Client: My target is a CAP-Gly domain-containing protein from Micromonosporaceae. Where does my minibinder sit on it?

Target: MDRDDADRYPYRDRDLERVRPSELRVGDLVAHAGPAGSRMYCGDPVTFVAWAGFDPTWNCDTYRVEYRARWGEGYFVNPDRMHVYRVKTASEA

Starting binder: MARGFSRAHRRRMRELRRIARALERLERRMAASPEAWLTPREVRRVKRLARRAKALVDAMAGSGDEELEDTYARIQYIVPFLRHKVR

Consultant: It lies across strands and loops rich in aromatic residues. The binder's second helix meets target Thr57 and Trp58, while its third runs from target Arg18 and Met82 to Trp71. All structures and binding outcomes here are computed, with no experiment behind them. Each design is compared with the parent sequence, meaning the best one so far.

Client: Binder Ala61 rests against target Thr57 and Trp58, and binder Gln76 hydrogen-bonds to target Asn78. Should Ala61→Lys with Gln76→Leu be considered a gain-of-binding variant?

Consultant: No, it is predicted to lose binding heavily. Lys61 keeps the same neighbours, but Leu76 trades the hydrogen bond for contact with target Phe76, and binder Glu69 loses a bond to target His83. Leucine's lack of a polar group may be responsible, though neither change is isolated.

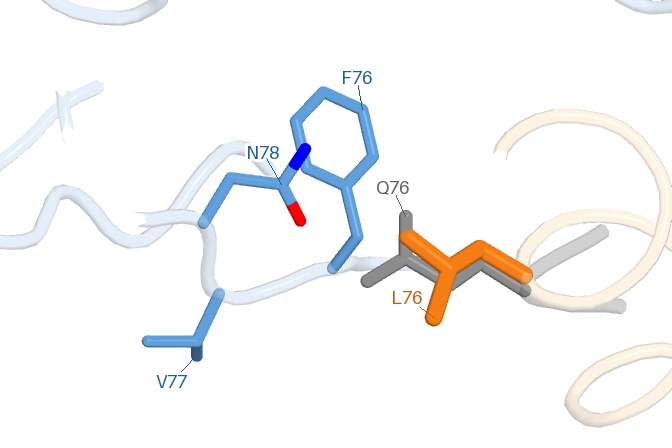
Binder Gln76→Leu, with the old side chain gray, the new one orange, and target Phe76, Val77 and Asn78 blue. Each close-up shows one of several predicted models, with close polar atoms joined by dashes; the discussion ignores those that don't recur across predictions.

Client: Binder Val57 sits against target Trp58. Does Val57→Tyr do anything to binding at all?

Consultant: Yes, it greatly weakens predicted binding. No reliable bound arrangement emerges, so I can only infer that a large ring doesn't fit where the compact valine meets the tryptophan.

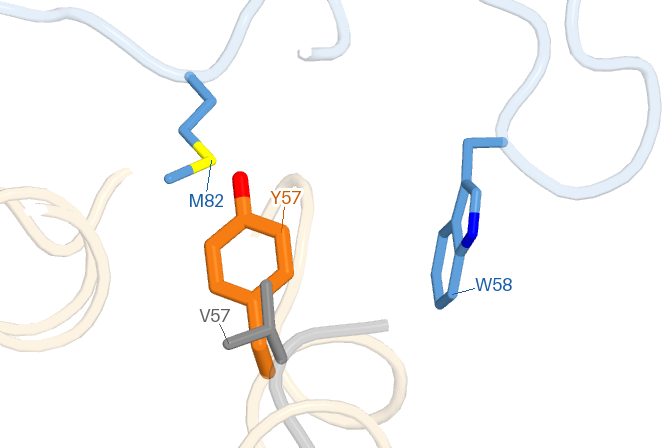
Binder Val57→Tyr, with target Trp58 and Met82.

Client: Binder Glu69 forms a salt bridge with target Arg18, touches Met82 and His83, and hydrogen-bonds to the latter. What's your verdict on Glu69→His: a help, a hindrance, or neither?

Consultant: Neither, really, in the predictions. His69 keeps only the contact with target Met82, and binder Glu66 stops pressing against target Arg18. The polar contacts of Glu69 seem dispensable, perhaps because water competes for them.

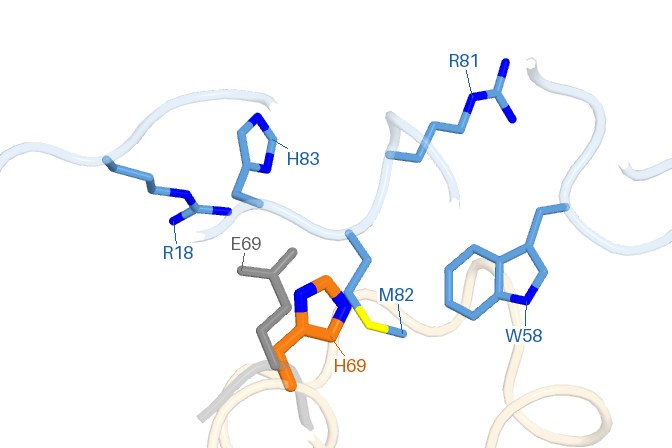
Binder Glu69→His, with target Arg18, Met82 and His83.

Client: Binder Lys54 grazes target Asp55. Binder Asp58 lies near that same acid, touches target Thr57 and hydrogen-bonds to Trp58. Is the interaction likely to be reinforced by Lys54→Tyr with Asp58→Gly?

Consultant: No, it is predicted to be severely undermined. Tyr54 bonds to target Asp55 and meets Trp58 and Pro79, and binder Arg83 reaches target Tyr75. But Gly58 hardly reaches target Trp58, binder Ala61 leaves target Thr57, and binder Glu66 loses its salt bridge to target Arg18. Those losses may outweigh the gains, and glycine may also loosen the helix.

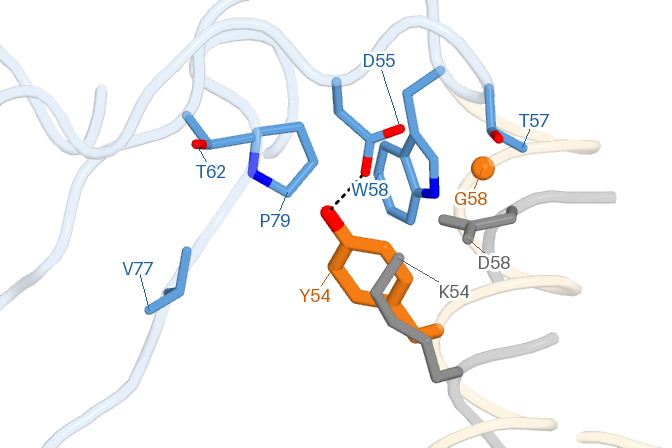
Binder Lys54→Tyr and Asp58→Gly, with target Asp55, Thr57, Trp58 and Pro79.

Client: I'm thinking about Lys54→Gln alone, replacing the binder's light touch on target Asp55. Worth it?

Consultant: Probably not; binding is predicted to fall. Gln54 finds no lasting partner. Charges act at a distance, so lysine may help by attracting target Asp55 and offsetting its repulsion of binder Asp58.

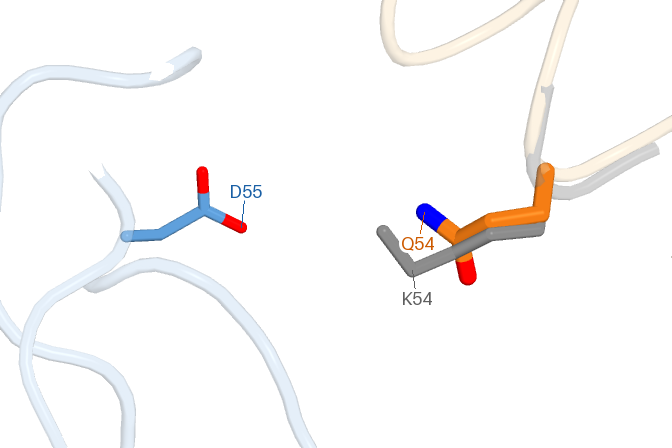
Binder Lys54→Gln, with target Asp55.

Client: Binder Phe81 leans on target Trp71. Does Phe81→Ser improve binding, or is it a liability?

Consultant: Neither; it's modelled as neutral. The much smaller serine still touches that tryptophan, suggesting that this position doesn't need an aromatic ring.

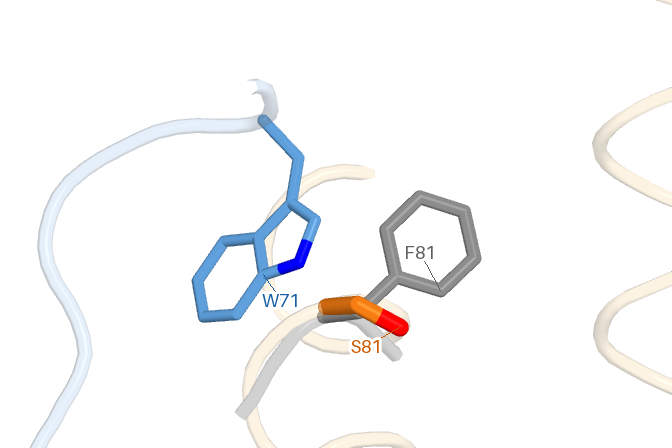
Binder Phe81→Ser, with target Trp71.

Client: Take binder Glu69, paired with target Arg18, and binder Phe81, against target Trp71. Does Glu69→Arg with Phe81→Thr count as a gain of binding?

Consultant: No, a large loss is predicted, and the binder has no dependable placement. Since position 81 tolerates serine, I suspect that Arg69 repels target Arg18, but this design can't separate the changes.

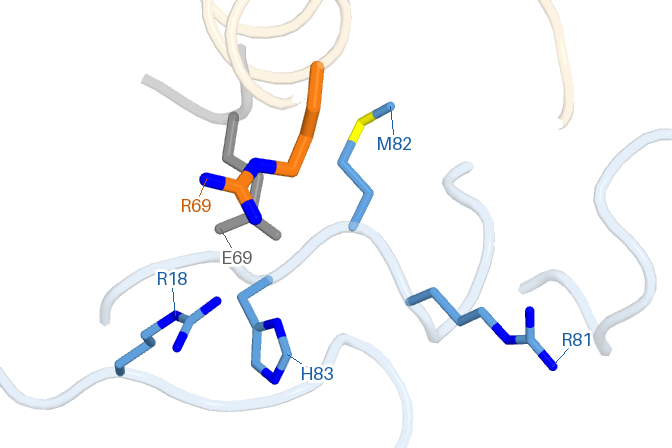
Binder Glu69→Arg, with target Arg18, Arg81, Met82 and His83.

Client: Back at binder Lys54, which just brushes target Asp55, does Lys54→Ile affect binding at all?

Consultant: Yes, it is expected to weaken it sharply, leaving the bound position uncertain. The positive charge goes, as with glutamine, and isoleucine's branching near the backbone may also suit the helix less well.

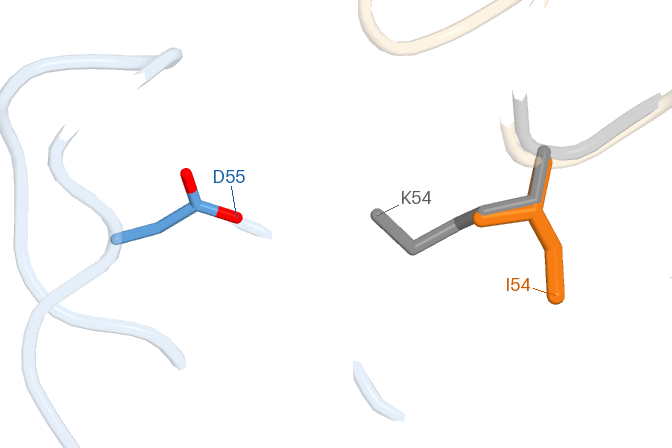
Binder Lys54→Ile, overlaid on the parent sequence's pose, with target Asp55.

Client: How would you judge Glu69→Leu, at the binder position touching target Arg18, Met82 and His83, and separately Tyr72→Arg? Start with Tyr72→Arg, where the binder's ring lies on target Met82: help, hindrance, or neither?

Consultant: A major hindrance, by prediction. Arg72 still touches target Met82 and bonds to the His83 backbone, while binder Glu69 loses its own bond there and binder Asp58 no longer sits close to target Asp55. The contacts don't explain so large a drop, though a ring may cover methionine better than a charged chain does.

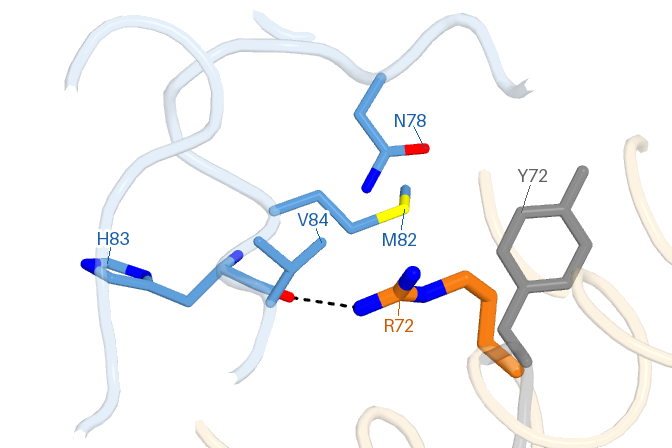
Binder Tyr72→Arg, with target Asn78, Met82 and His83.

Client: And is binding likely to be reinforced by Glu69→Leu, replacing the acid that pairs with target Arg18?

Consultant: No, it's predicted to stay about as it is. Leu69 touches only target Met82, and binder Glu66 again stops pressing on target Arg18. As with histidine, contact with the methionine may be enough.

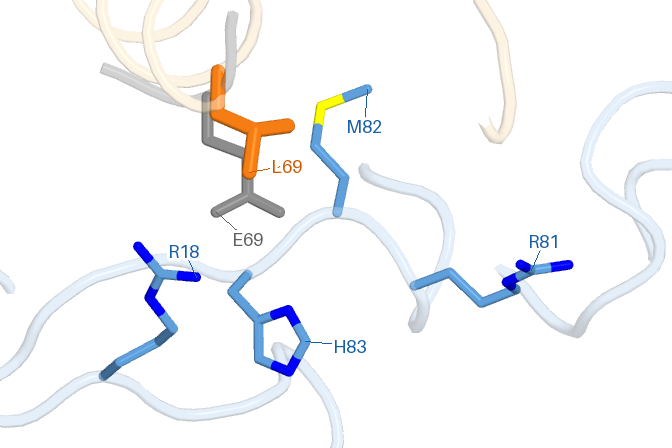
Binder Glu69→Leu, with target Arg18, Met82 and His83.

Client: I'm considering Gln76→Asn, where the binder hydrogen-bonds to target Asn78. Worth it?

Consultant: Not for binding; no real difference is expected. Asn76 keeps that bond and also meets target Phe76, so the shorter amide appears to do the same job.

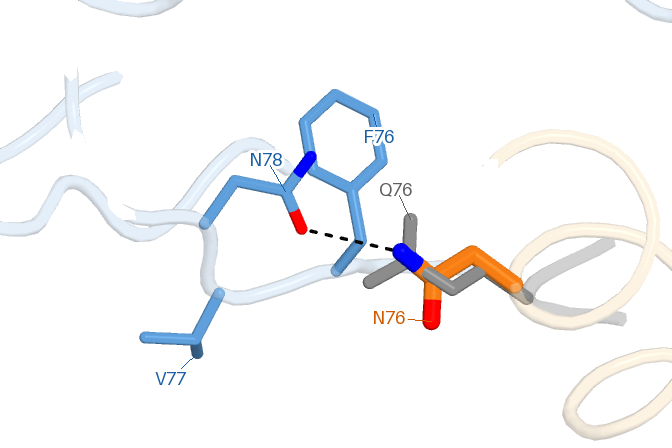
Binder Gln76→Asn, with target Phe76 and Asn78.

Client: Binder Glu24, in the first helix, touches target Ala36, and binder Arg74 bonds to the backbone of target Ala33. Is Glu24→Pro with Arg74→Val an improvement or a liability?

Consultant: Neither; predicted binding is similar, so the starting binder remains the parent sequence. Pro24 has no stable contact, and Val74 only skims target Ala33. Binder Asp70 settles against target Tyr85, while binder Tyr77 loses packing with target Ala69 and Trp71. Neither replaced residue seems essential.

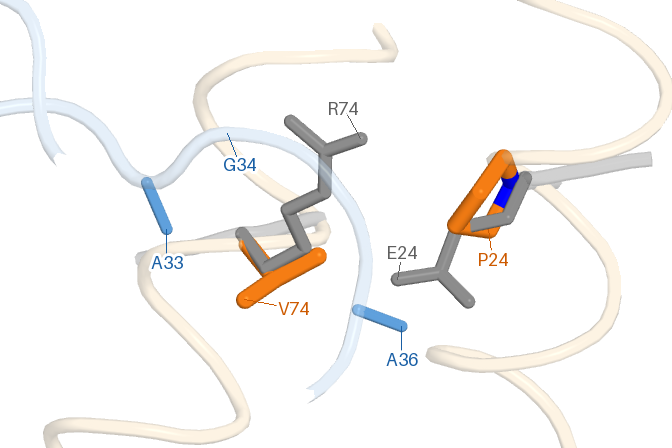
Binder Glu24→Pro and Arg74→Val, with target Ala33, Gly34 and Ala36.

Client: Binder Ala73 has no consistent partner, and its neighbour Arg74 has that bond to target Ala33. Should Ala73→His with Arg74→Asp be considered a gain-of-binding variant?

Consultant: Yes, it gains predicted binding, and both changes enter the parent sequence. His73 nestles against target His32, Phe76 and Val84, hydrogen-bonding to His32 and the Ala31 backbone. Asp74 scarcely reaches target Ala33, and binder Glu69 loses its bond to the target His83 backbone. Histidine plausibly fills unused space, though its contribution isn't isolated.

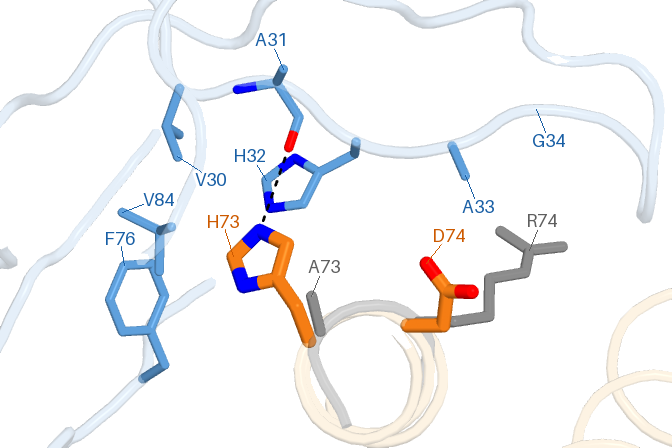
Binder Ala73→His and Arg74→Asp, with target Ala31, His32, Ala33, Phe76 and Val84.

Client: Binder Glu66 forms a salt bridge with target Arg18, and binder Gln76 now touches target Phe76 while bonding to Asn78. Does Glu66→Tyr with Gln76→Tyr do anything to binding?

Consultant: Yes, it weakens modelled binding drastically, with no trustworthy complex to inspect. Losing the charge pair, crowding the amide's site with a ring, or both could be the cause.

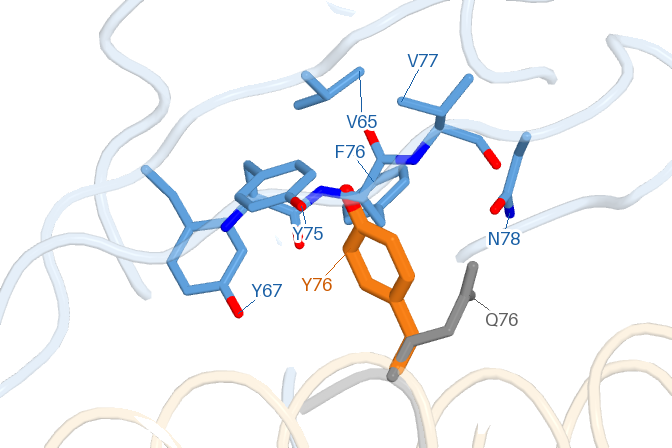
Binder Gln76→Tyr, overlaid on the parent sequence's pose, with target Tyr75, Phe76 and Asn78.

Client: Binder Glu69 still pairs with target Arg18 and touches Met82 and His83. Your verdict on Glu69→Asp: help, hindrance, or neither?

Consultant: Neither, as computed, so glutamate stays. Asp69 keeps the salt bridge, touches target Met82 and bonds to the His83 backbone, while binder Asp70 rests on target Tyr85. The shorter acid seems an even trade.

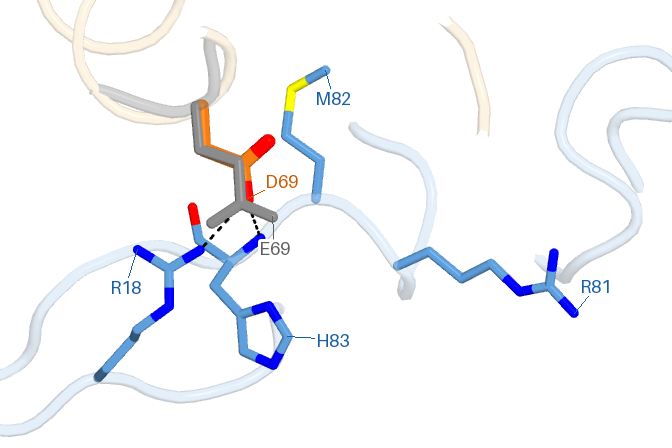
Binder Glu69→Asp, with target Arg18, Met82 and His83.

Client: Binder Pro80 lies against target Trp71. Is the interaction likely to be reinforced by Pro80→Asn?

Consultant: Yes, it's predicted to be reinforced, and the change joins the parent sequence. Asn80 keeps target Trp71, adds Gly74 and hydrogen-bonds to the Tyr75 backbone; binder Arg83 also meets that tyrosine. Binder Asp70 and His73 lose their bonds to target Tyr85 and Ala31 respectively, and binder Gln76 leaves target Phe76. The gain may come from an amide pairing with the strand's backbone, from removing a proline that strains the helix, or both.

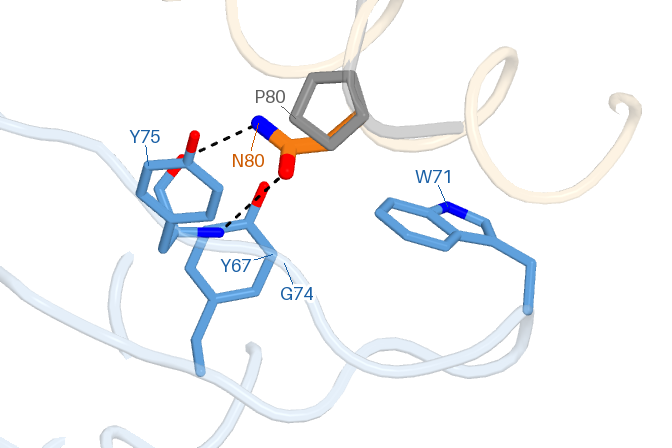
Binder Pro80→Asn, with target Trp71, Gly74 and Tyr75.

Client: Which design comes out best overall?

Consultant: The one carrying Ala73→His, Arg74→Asp and Pro80→Asn. Its predicted binding is far better than the starting binder's, and its interface is modelled with confidence.

Final binder: MARGFSRAHRRRMRELRRIARALERLERRMAASPEAWLTPREVRRVKRLARRAKALVDAMAGSGDEELEDTYHDIQYIVNFLRHKVR

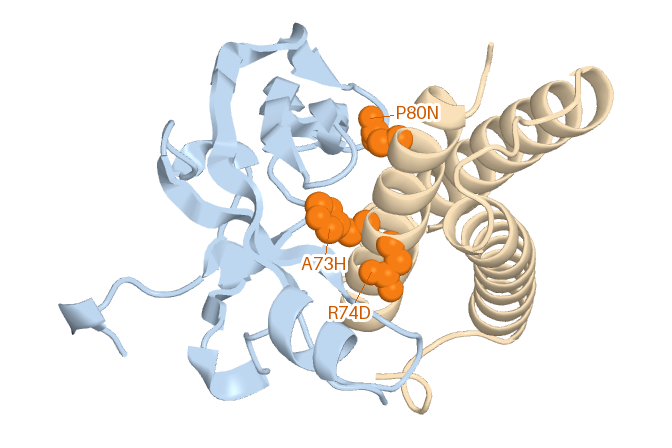
The final complex, with the target pale blue, the binder pale orange, and side chains that differ from the start as orange spheres.

Client: So what does this target want from a binder?

Consultant: The predictions favor a third helix that combines rings with polar groups. That means binder Tyr72 on target Met82, His73 (introduced alongside Asp74) against target Phe76 and Val84, an amide at 76 for target Asn78, and Asn80 for the target Tyr75 backbone. Binder Tyr77 bonds to target Asp44 and Trp71, and binder His84 also meets that tryptophan, though neither is varied here.

They also favor keeping binder Glu66 opposite target Arg18, compact Val57 against target Trp58, and positive Lys54 near target Asp55. Binder positions 24, 69, 74 and 81 allow some freedom.

Avoid uncharged replacements at binder position 54, tyrosine at 57 and arginine at 72. Glycine at 58, lysine at 61, tyrosine at 66, arginine at 69, and leucine or tyrosine at 76 also call for caution, though that evidence comes only from paired changes.